The starting design is a 92-residue minibinder that lays its strands and loops against a bacterial enzyme, [ribosomal protein bS18]-alanine N-acetyltransferase.

Target sequence: MGEEISIRLMDIGDIDGVMAVEEDCFPVPWSRGAFVNELQANQFAYYLVAEAGERIIGYCGVWVIIDEAHITNIAVHSDFRRKGIGEALLTAGLELARTFGAKKLTLEVRVSNKAAQRMYEKHGFERGGVRKRYYTDNQEDAQIMWVMME

Starting binder: QNGKVIVVVNVFDENITVDVDVRREGRRFRVRVRIIFRNVPLARVRILIKVRVKGGKTSRVRLPPVGPEVIVDVTIEADSPDGELEVYVLIR

The predicted pose of the binder on its target:
Amino acid sequence: MGEEISIRLMDIGDIDGVMAVEEDCFPVPWSRGAFVNELQANQFAYYLVAEAGERIIGYCGVWVIIDEAHITNIAVHSDFRRKGIGEALLTAGLELARTFGAKKLTLEVRVSNKAAQRMYEKHGFERGGVRKRYYTDNQEDAQIMWVMME
Amino acid sequence: QNGKVIVVVNVFDENITVDVDVRREGRRFRVRVRIIFRNVPLARVRILIKVRVKGGKTSRVRLPPVGPEVIVDVTIEADSPDGELEVYVLIR
């Protein structure tokens, strides 16, 4: 049959697979060193991977600072989109943030990305402020969205 | 100094410089965060700045746009003259 999808904490051995997702998703990818820094030096960062068999197919980054969390990114390899994996990563990220004491979680999303915005709203996110020209590739505004977790 | 200020900075590249200036007038803190990126690709960089009163409920969070130089000013007030301030600057 098909390979099962699992979600777990990222470790240093996953970075090659994470880079494959990053390079698939973004014309200007984060460096390998940036991911290493998040795993080894950033005491507030927790990263998750989505895995199909032994292949890394997505990741989610979360910063938890005292009582607030921020999703740094959710990325899913283009071969595996529209299969609910982004939502699974979001759900796991929310649970991780709550477990580590966050009372509120925030993220930013392109104003044009209506599908992601609808997905976040389904999970209780509300719209906050708009950051003008936040995305440097096309000068698109960001919609800040947030959710209270208790 | 009548209160402590704790500053926590995380950067992913040695070419990112963060300078945090905190000025105190009684219970009021004026925080300036200045970030300079040298030869660092900016397209995927994100900045979070959190300023909070330790042990209190008051905090401020900023998600500034990214550029070669970023300056963010935050004003926050502690509950007492002995209040302690925490400043977090995270960059990925």
């Amino acid at each position: 049959m098909g390979e099962e999808i699992s979600i777990r904490l990222m470790d240093i051995g996953d970075i090659d697979g994470v880079m494959a997702v990053e390079e698939d998703c973004f014309p200007v990818p984060w460096s390998r060193g940036a991911f290493v820094n998040e795993l080894q030096a950033n005491q507030f960062a927790y990263y998750l991977v989505a895995e199909a068999g032994e292949r890394i197919i997505g990741y989610c980054g979360v910063w938890v600072i005292i009582d607030e969390a921020h999703i740094t990114n959710i990325a899913v390899h283009s071969d595996f989109r529209r299969k609910g994996i982004g939502e699974a990563l979001l759900t796991a990220g929310l649970e991780l943030a709550r477990t580590f004491g966050a009372k509120k979680l925030t993220l930013e999303v392109r104003v044009s990305n209506k599908a992601a915005q609808r997905m976040y709203e389904k999970h209780g996110f509300e719209r906050g402020g708009v950051r003008k020209r936040y995305y440097t590739d096309n000068q698109e505004d960001a919609q800040i969205m947030w959710v209270m977790m208790e | 100094q009548n209160g402590k200020v704790i500053v926590v900075v995380n950067v992913f590249d040695e070419n990112i410089t963060v300078d945090v200036d905190v000025r105190r007038e009684g219970r009021r803190f004026r925080v300036r965060v200045r970030i300079i990126f040298r030869n660092v690709p900016l397209a995927r960089v994100r900045i979070l700045i959190k300023v909070r009163v330790k042990g209190g409920k008051t905090s401020r969070v900023r998600l500034p746009p990214v550029g070669p130089e970023v300056i963010v000013d935050v004003t926050i007030e502690a509950d007492s003259p002995d209040g302690e301030l925490e400043v977090y600057v995270l960059i990925r």

Below, target residues are marked as such; all others are the binder's. L48, Y88 and L90 cover a hydrophobic patch formed by target F44, W63 and I65. N10 and F12 meet the helix carrying target N37, while R44, R46 and K50 pair with acidic side chains. Every structure here is computed, and every binding outcome is predicted from those structures rather than measured.

## Candidate 1

Problem: With R44E/K50V, would you expect a stronger or weaker binder?

Solution: Weaker, by prediction. E44 gives up the salt bridge to target E22 and packing on target F26 and W30, resting on target V28 instead. V50 cannot pair with target D67 and E68. Either loss could be responsible.

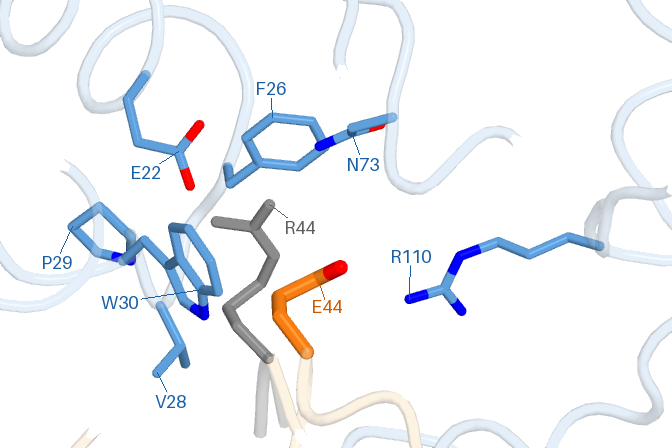
R44E near target E22, F26 and W30, with the old side chain gray, the new orange and target residues blue. Here and below, any dashes link polar atoms that lie close in one sampled model; the discussion ignores those that don't recur across predictions.

## Candidate 2

Problem: Is K50M/I91E an upgrade over the current lead, still the starting design?

Solution: No, it is a large predicted downgrade. Uncharged M50 loses lysine's salt bridges and its hydrogen bond to the backbone of target I65, while E91 only grazes target E38 and W63. The whole binder shifts, and neither substitution can be blamed alone.

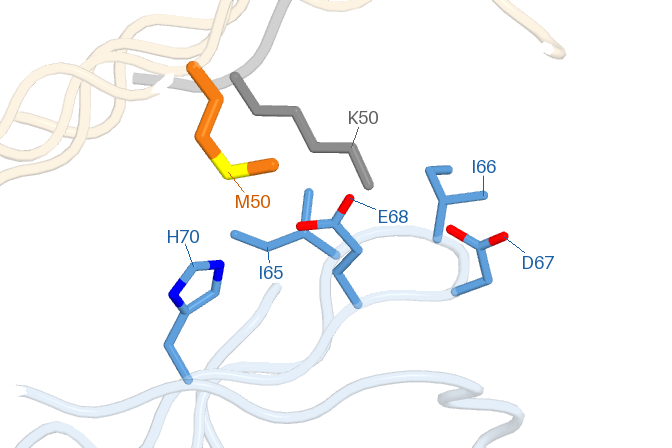
K50M beside target I65, D67 and E68.

## Candidate 3

Problem: Is N10M/R44S harmful or helpful to the complex?

Solution: Harmful, as modelled. M10 trades hydrogen bonds to target N37 and A41 for added packing on target Q43 and F44. Short S44 bonds to the backbone of target V28 but loses target E22, F26 and W30. The replacements apparently do not compensate.

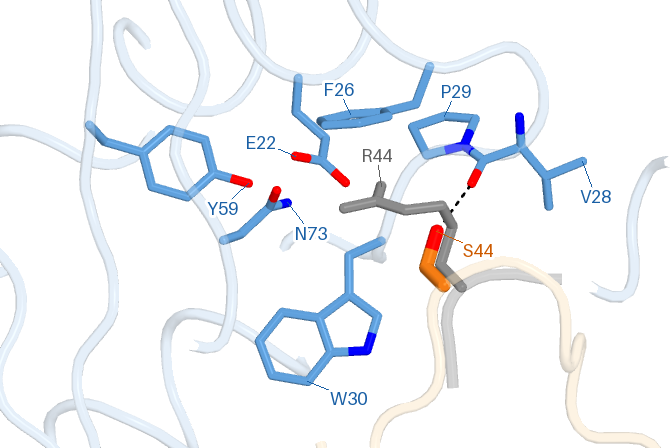
R44S among target E22, V28 and W30.

## Candidate 4

Problem: What does L48R do to binding?

Solution: It weakens predicted binding. R48 keeps leucine's contacts with target W63 and H70 and pairs with target E108, but leaves target I65 and approaches the positive target R131. Repulsion and lost hydrophobic packing may outweigh the new salt bridge.

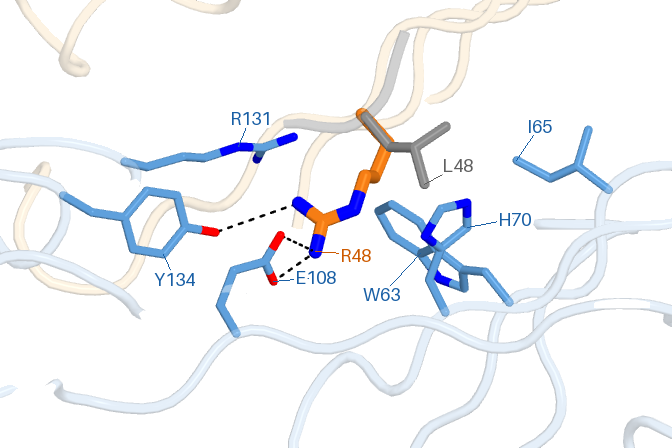
L48R with target W63, E108 and R131.

## Candidate 5

Problem: Is binding preserved in the V8Y/R44E variant?

Solution: Yes, predicted binding is essentially preserved, and the lead stays. Y8 lies against target F44, as valine does. E44 retains target F26 but loses target E22 and W30. Tyrosine might offset that loss, though the contacts do not show how.

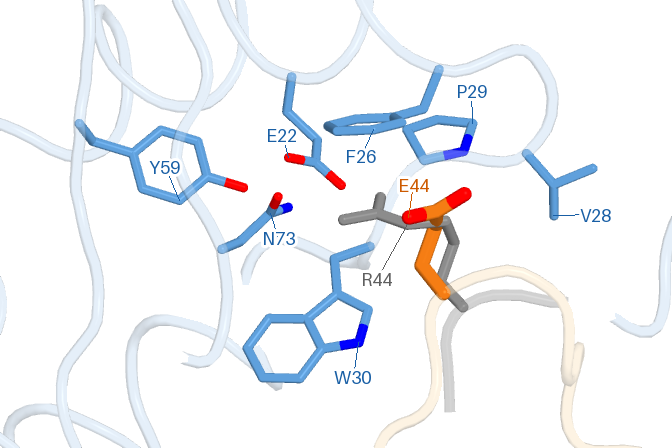
R44E near target E22, F26 and W30.

## Candidate 6

Problem: Is K50E/L63F better, worse or the same as the current lead?

Solution: Worse, in the prediction. E50 now shares the charge of target D67 and E68, and its salt bridges vanish. F63 moves from target H70 to target Y134 and I144. Charge reversal is a plausible cause, but it is not isolated.

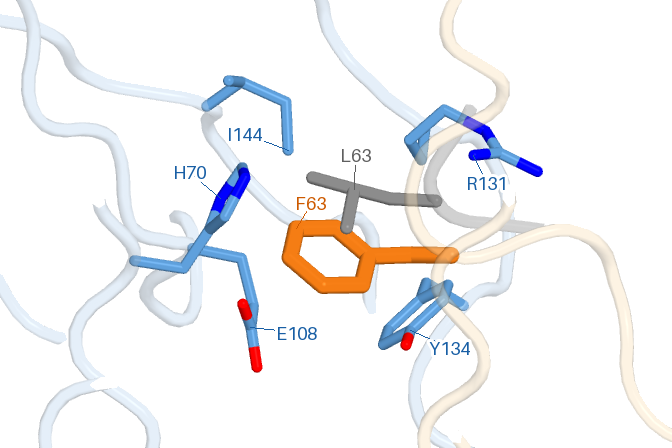
L63F among target H70, Y134 and I144.

## Candidate 7

Problem: If L63Q/Y88F is made, is the binder stronger or weaker?

Solution: Neither; it is computed to be comparable and is not kept. Q63 exchanges packing on target H70 for a hydrogen bond to target E108, which loses its salt bridge with R46. F88 keeps target F44 and I65 and adds target I66. Gains and losses may cancel.

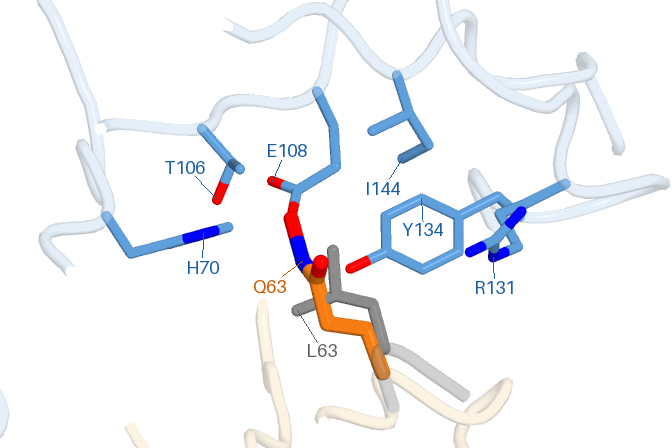
L63Q beside target H70 and E108.

## Candidate 8

Problem: Is I6T/T58S an upgrade for binding?

Solution: No, it is a predicted sideways move, leaving the lead unchanged. Neither position touches the target consistently, before or after, which probably explains the indifference.

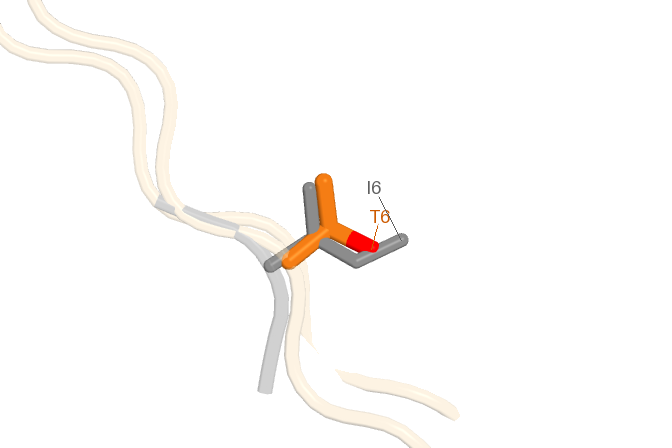
I6T, with no target residue close enough to draw.

## Candidate 9

Problem: Does F12D/V66T help or harm the complex?

Solution: It harms the modelled complex. Small, charged D12 loses the ring's packing on target A34 and N37, and T66 loses a faint contact with target T136. N10's hydrogen bonds also disappear, suggesting a loosened hold on that helix.

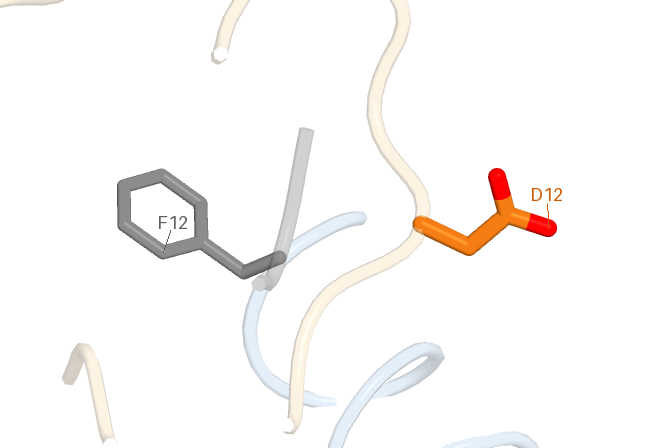
F12D, with the old binder laid onto the new pose and no target residue near enough to draw.

## Candidate 10

Problem: What does V8Y/R62I do to binding?

Solution: It strengthens predicted binding and becomes the current lead. Y8 still rests on target F44, and neither R62 nor I62 makes a lasting contact. A ring may cover the target's phenylalanine better than valine, but the contacts do not settle which substitution helps.

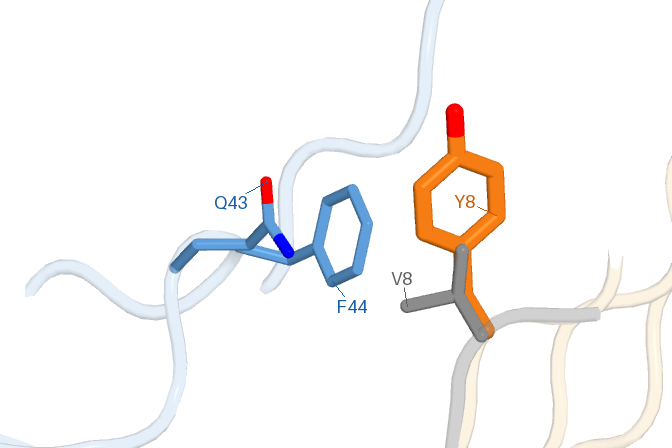
V8Y beside target Q43 and F44.

## Candidate 11

Problem: Is binding preserved when R52K/L90F is added?

Solution: No, predicted binding falls sharply. K52 keeps arginine's packing on target I66. F90 retains target F44, W63 and I65 and adds target N42, yet N10, F12 and K50 all lose contacts. Extra bulk may disturb the surrounding fit, although K52 could contribute.

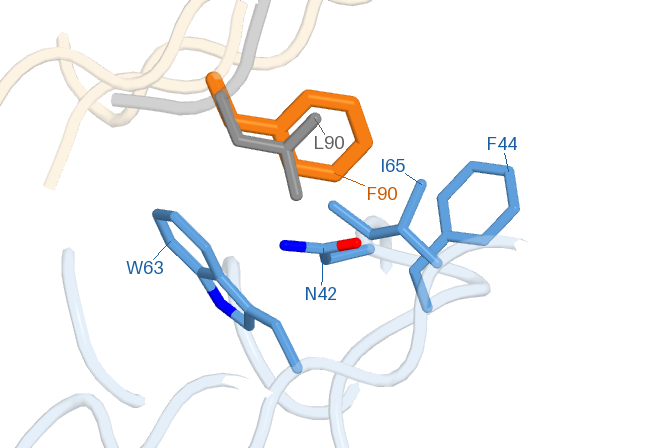
L90F against target N42, F44, W63 and I65.

## Candidate 12

Problem: Is F12Q better, worse or the same as the current lead?

Solution: Worse, as computed. Q12 lets go of target A34 and N37, and N10 again loses its hydrogen bonds to target N37 and A41. With two polar replacements behaving alike, phenylalanine's packing probably helps hold its neighbour in place.

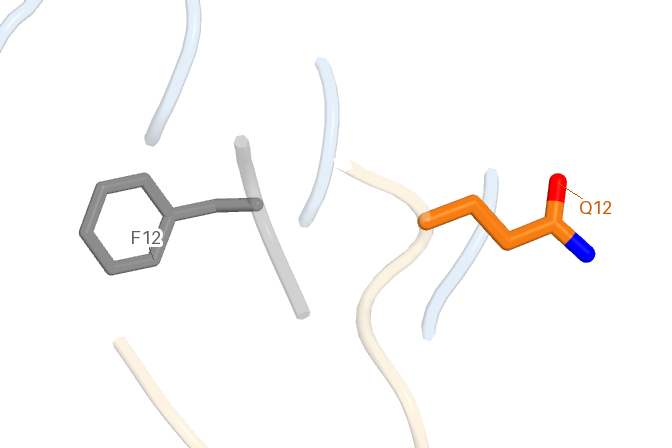
F12Q, with the old binder overlaid on the new pose and no target residue within drawing range.

## Candidate 13

Problem: With R92L, would you call the binder stronger or weaker?

Solution: Stronger, by prediction, and it is carried forward. L92 sacrifices a salt bridge to target E108 and a hydrogen bond to target T72's backbone. It keeps packing on target W30, W63 and T72 and adds target E38, while I62 and P64 engage target R131 and Y134. A compact hydrophobic residue seems to suit these tryptophans.

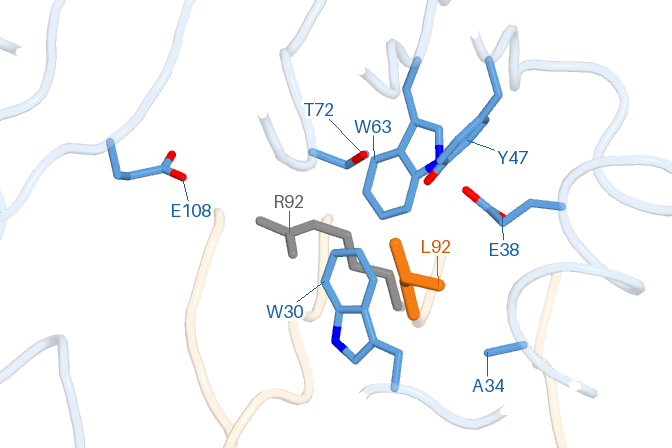
R92L among target W30, E38, W63 and T72.

## Candidate 14

Problem: Is L90W an upgrade over the current lead?

Solution: No, it is a severe predicted downgrade. W90 keeps leucine's partners and reaches target N42, but Y8 loses target F44, N10 its bond to target A41, and F12 its packing on target N37. As with phenylalanine, a bigger side chain appears to push its neighbours off.

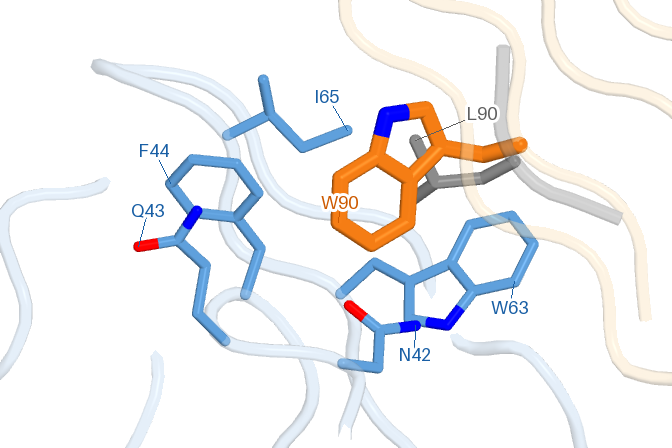
L90W against target N42, F44, W63 and I65.

## Candidate 15

Problem: Is R44I harmful or helpful?

Solution: Very harmful to predicted binding. I44 touches target V28 and W30 and keeps its backbone hydrogen bond, but loses target E22 and F26, while A43 leaves target V28. The missing salt bridge probably matters, though V8Y/R44E tolerates its absence, so it cannot be the whole explanation.

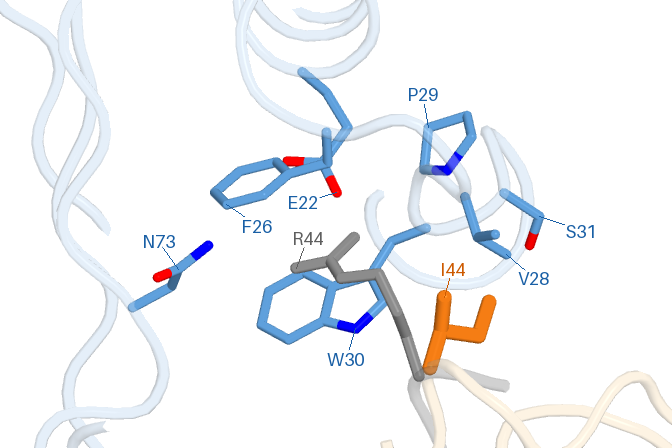
R44I near target E22, F26, V28 and W30.

## Candidate 16

Problem: What does R60N/I62Y do to binding?

Solution: Nothing notable; predicted binding holds steady and the lead stays. N60 replaces a salt bridge to target E68 with a hydrogen bond and removes a positive charge near target K104. Y62 gains a hydrogen bond to target H70 but loses the backbone bond to target R131. These trades may balance.

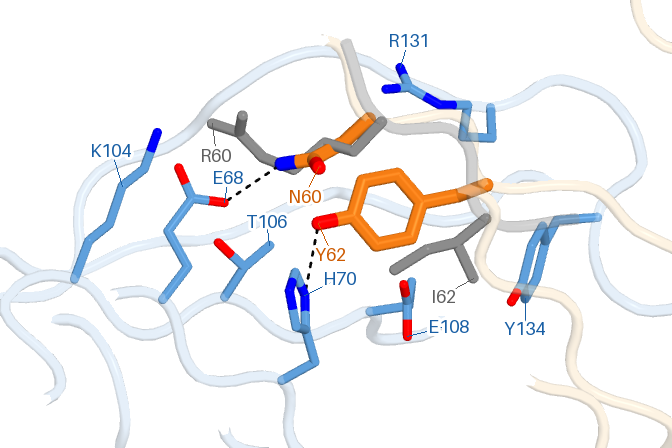
R60N/I62Y with target E68, H70, K104 and R131.

## Candidate 17

Problem: Is binding preserved in the N10L/Y88I variant?

Solution: No, it is predicted to drop. L10 touches target A41 and N42, but its side chain cannot form asparagine's hydrogen bonds. I88 keeps target F44 and loses target I65. Both the amide and the ring may be missed.

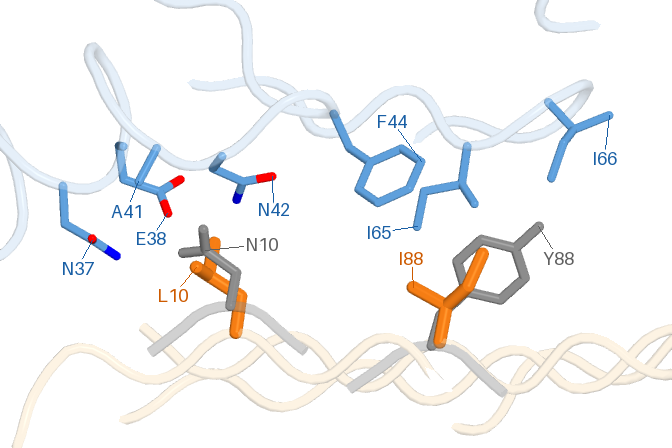
N10L/Y88I beside target N37, A41, F44 and I65.

## Candidate 18

Problem: Is R60N/V66R better, worse or the same as the current lead?

Solution: Better, as modelled, and both substitutions are kept. N60 again hydrogen-bonds to target E68 without a like charge near target K104. Where valine makes no stable contact, long R66 lies along target R133 and bonds to its backbone. Candidate 16 hints that R66 supplies the gain, but neither substitution is tested alone.

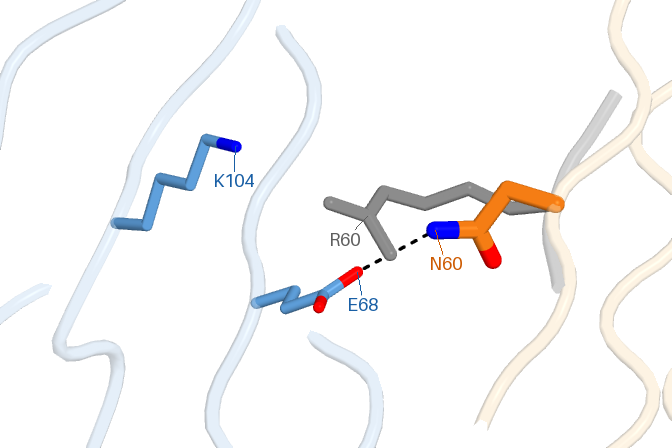
R60N beside target E68 and K104.

## What the target wants

The best design carries V8Y/R60N/R62I/V66R/R92L and is predicted to bind far better than the start, with a confidently modelled interface.

Final binder: QNGKVIVYVNVFDENITVDVDVRREGRRFRVRVRIIFRNVPLARVRILIKVRVKGGKTSNVILPPRGPEVIVDVTIEADSPDGELEVYVLIL

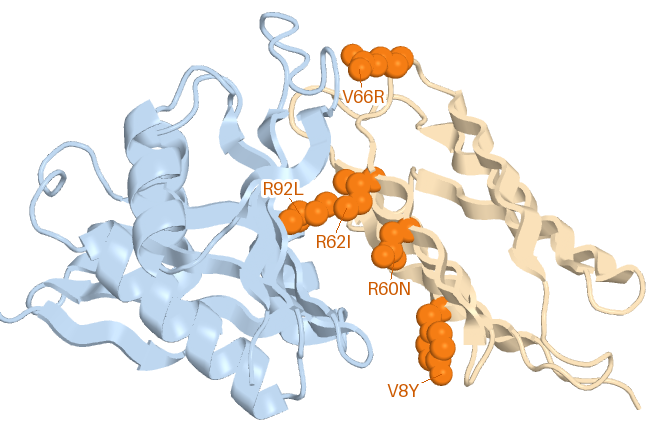
The final complex, with the target pale blue, the binder pale orange and side chains that differ from the start as orange spheres.

The predictions favor a hydrophobic centre of moderate size: leucines at 48, 90 and 92 around target W63, with aromatic residues at 8 and 88 against target F44. At the neighbouring helix, they favor N10 for hydrogen bonding and F12 for packing.

Around this centre, they favor R44 facing target E22, F26 and W30, and K50 facing target E68, although K50 is only ever changed alongside another residue. Neutral, polar N60 near target E68 and K104 is favored together with R66 reaching target R133.

The things to avoid are large rings at 90, arginine in place of leucine at 48 or 92, polar residues at 12, hydrophobic replacements at 10, and loss of positive charge at 44 or 50. Judge each new contact by what it may cost its neighbours.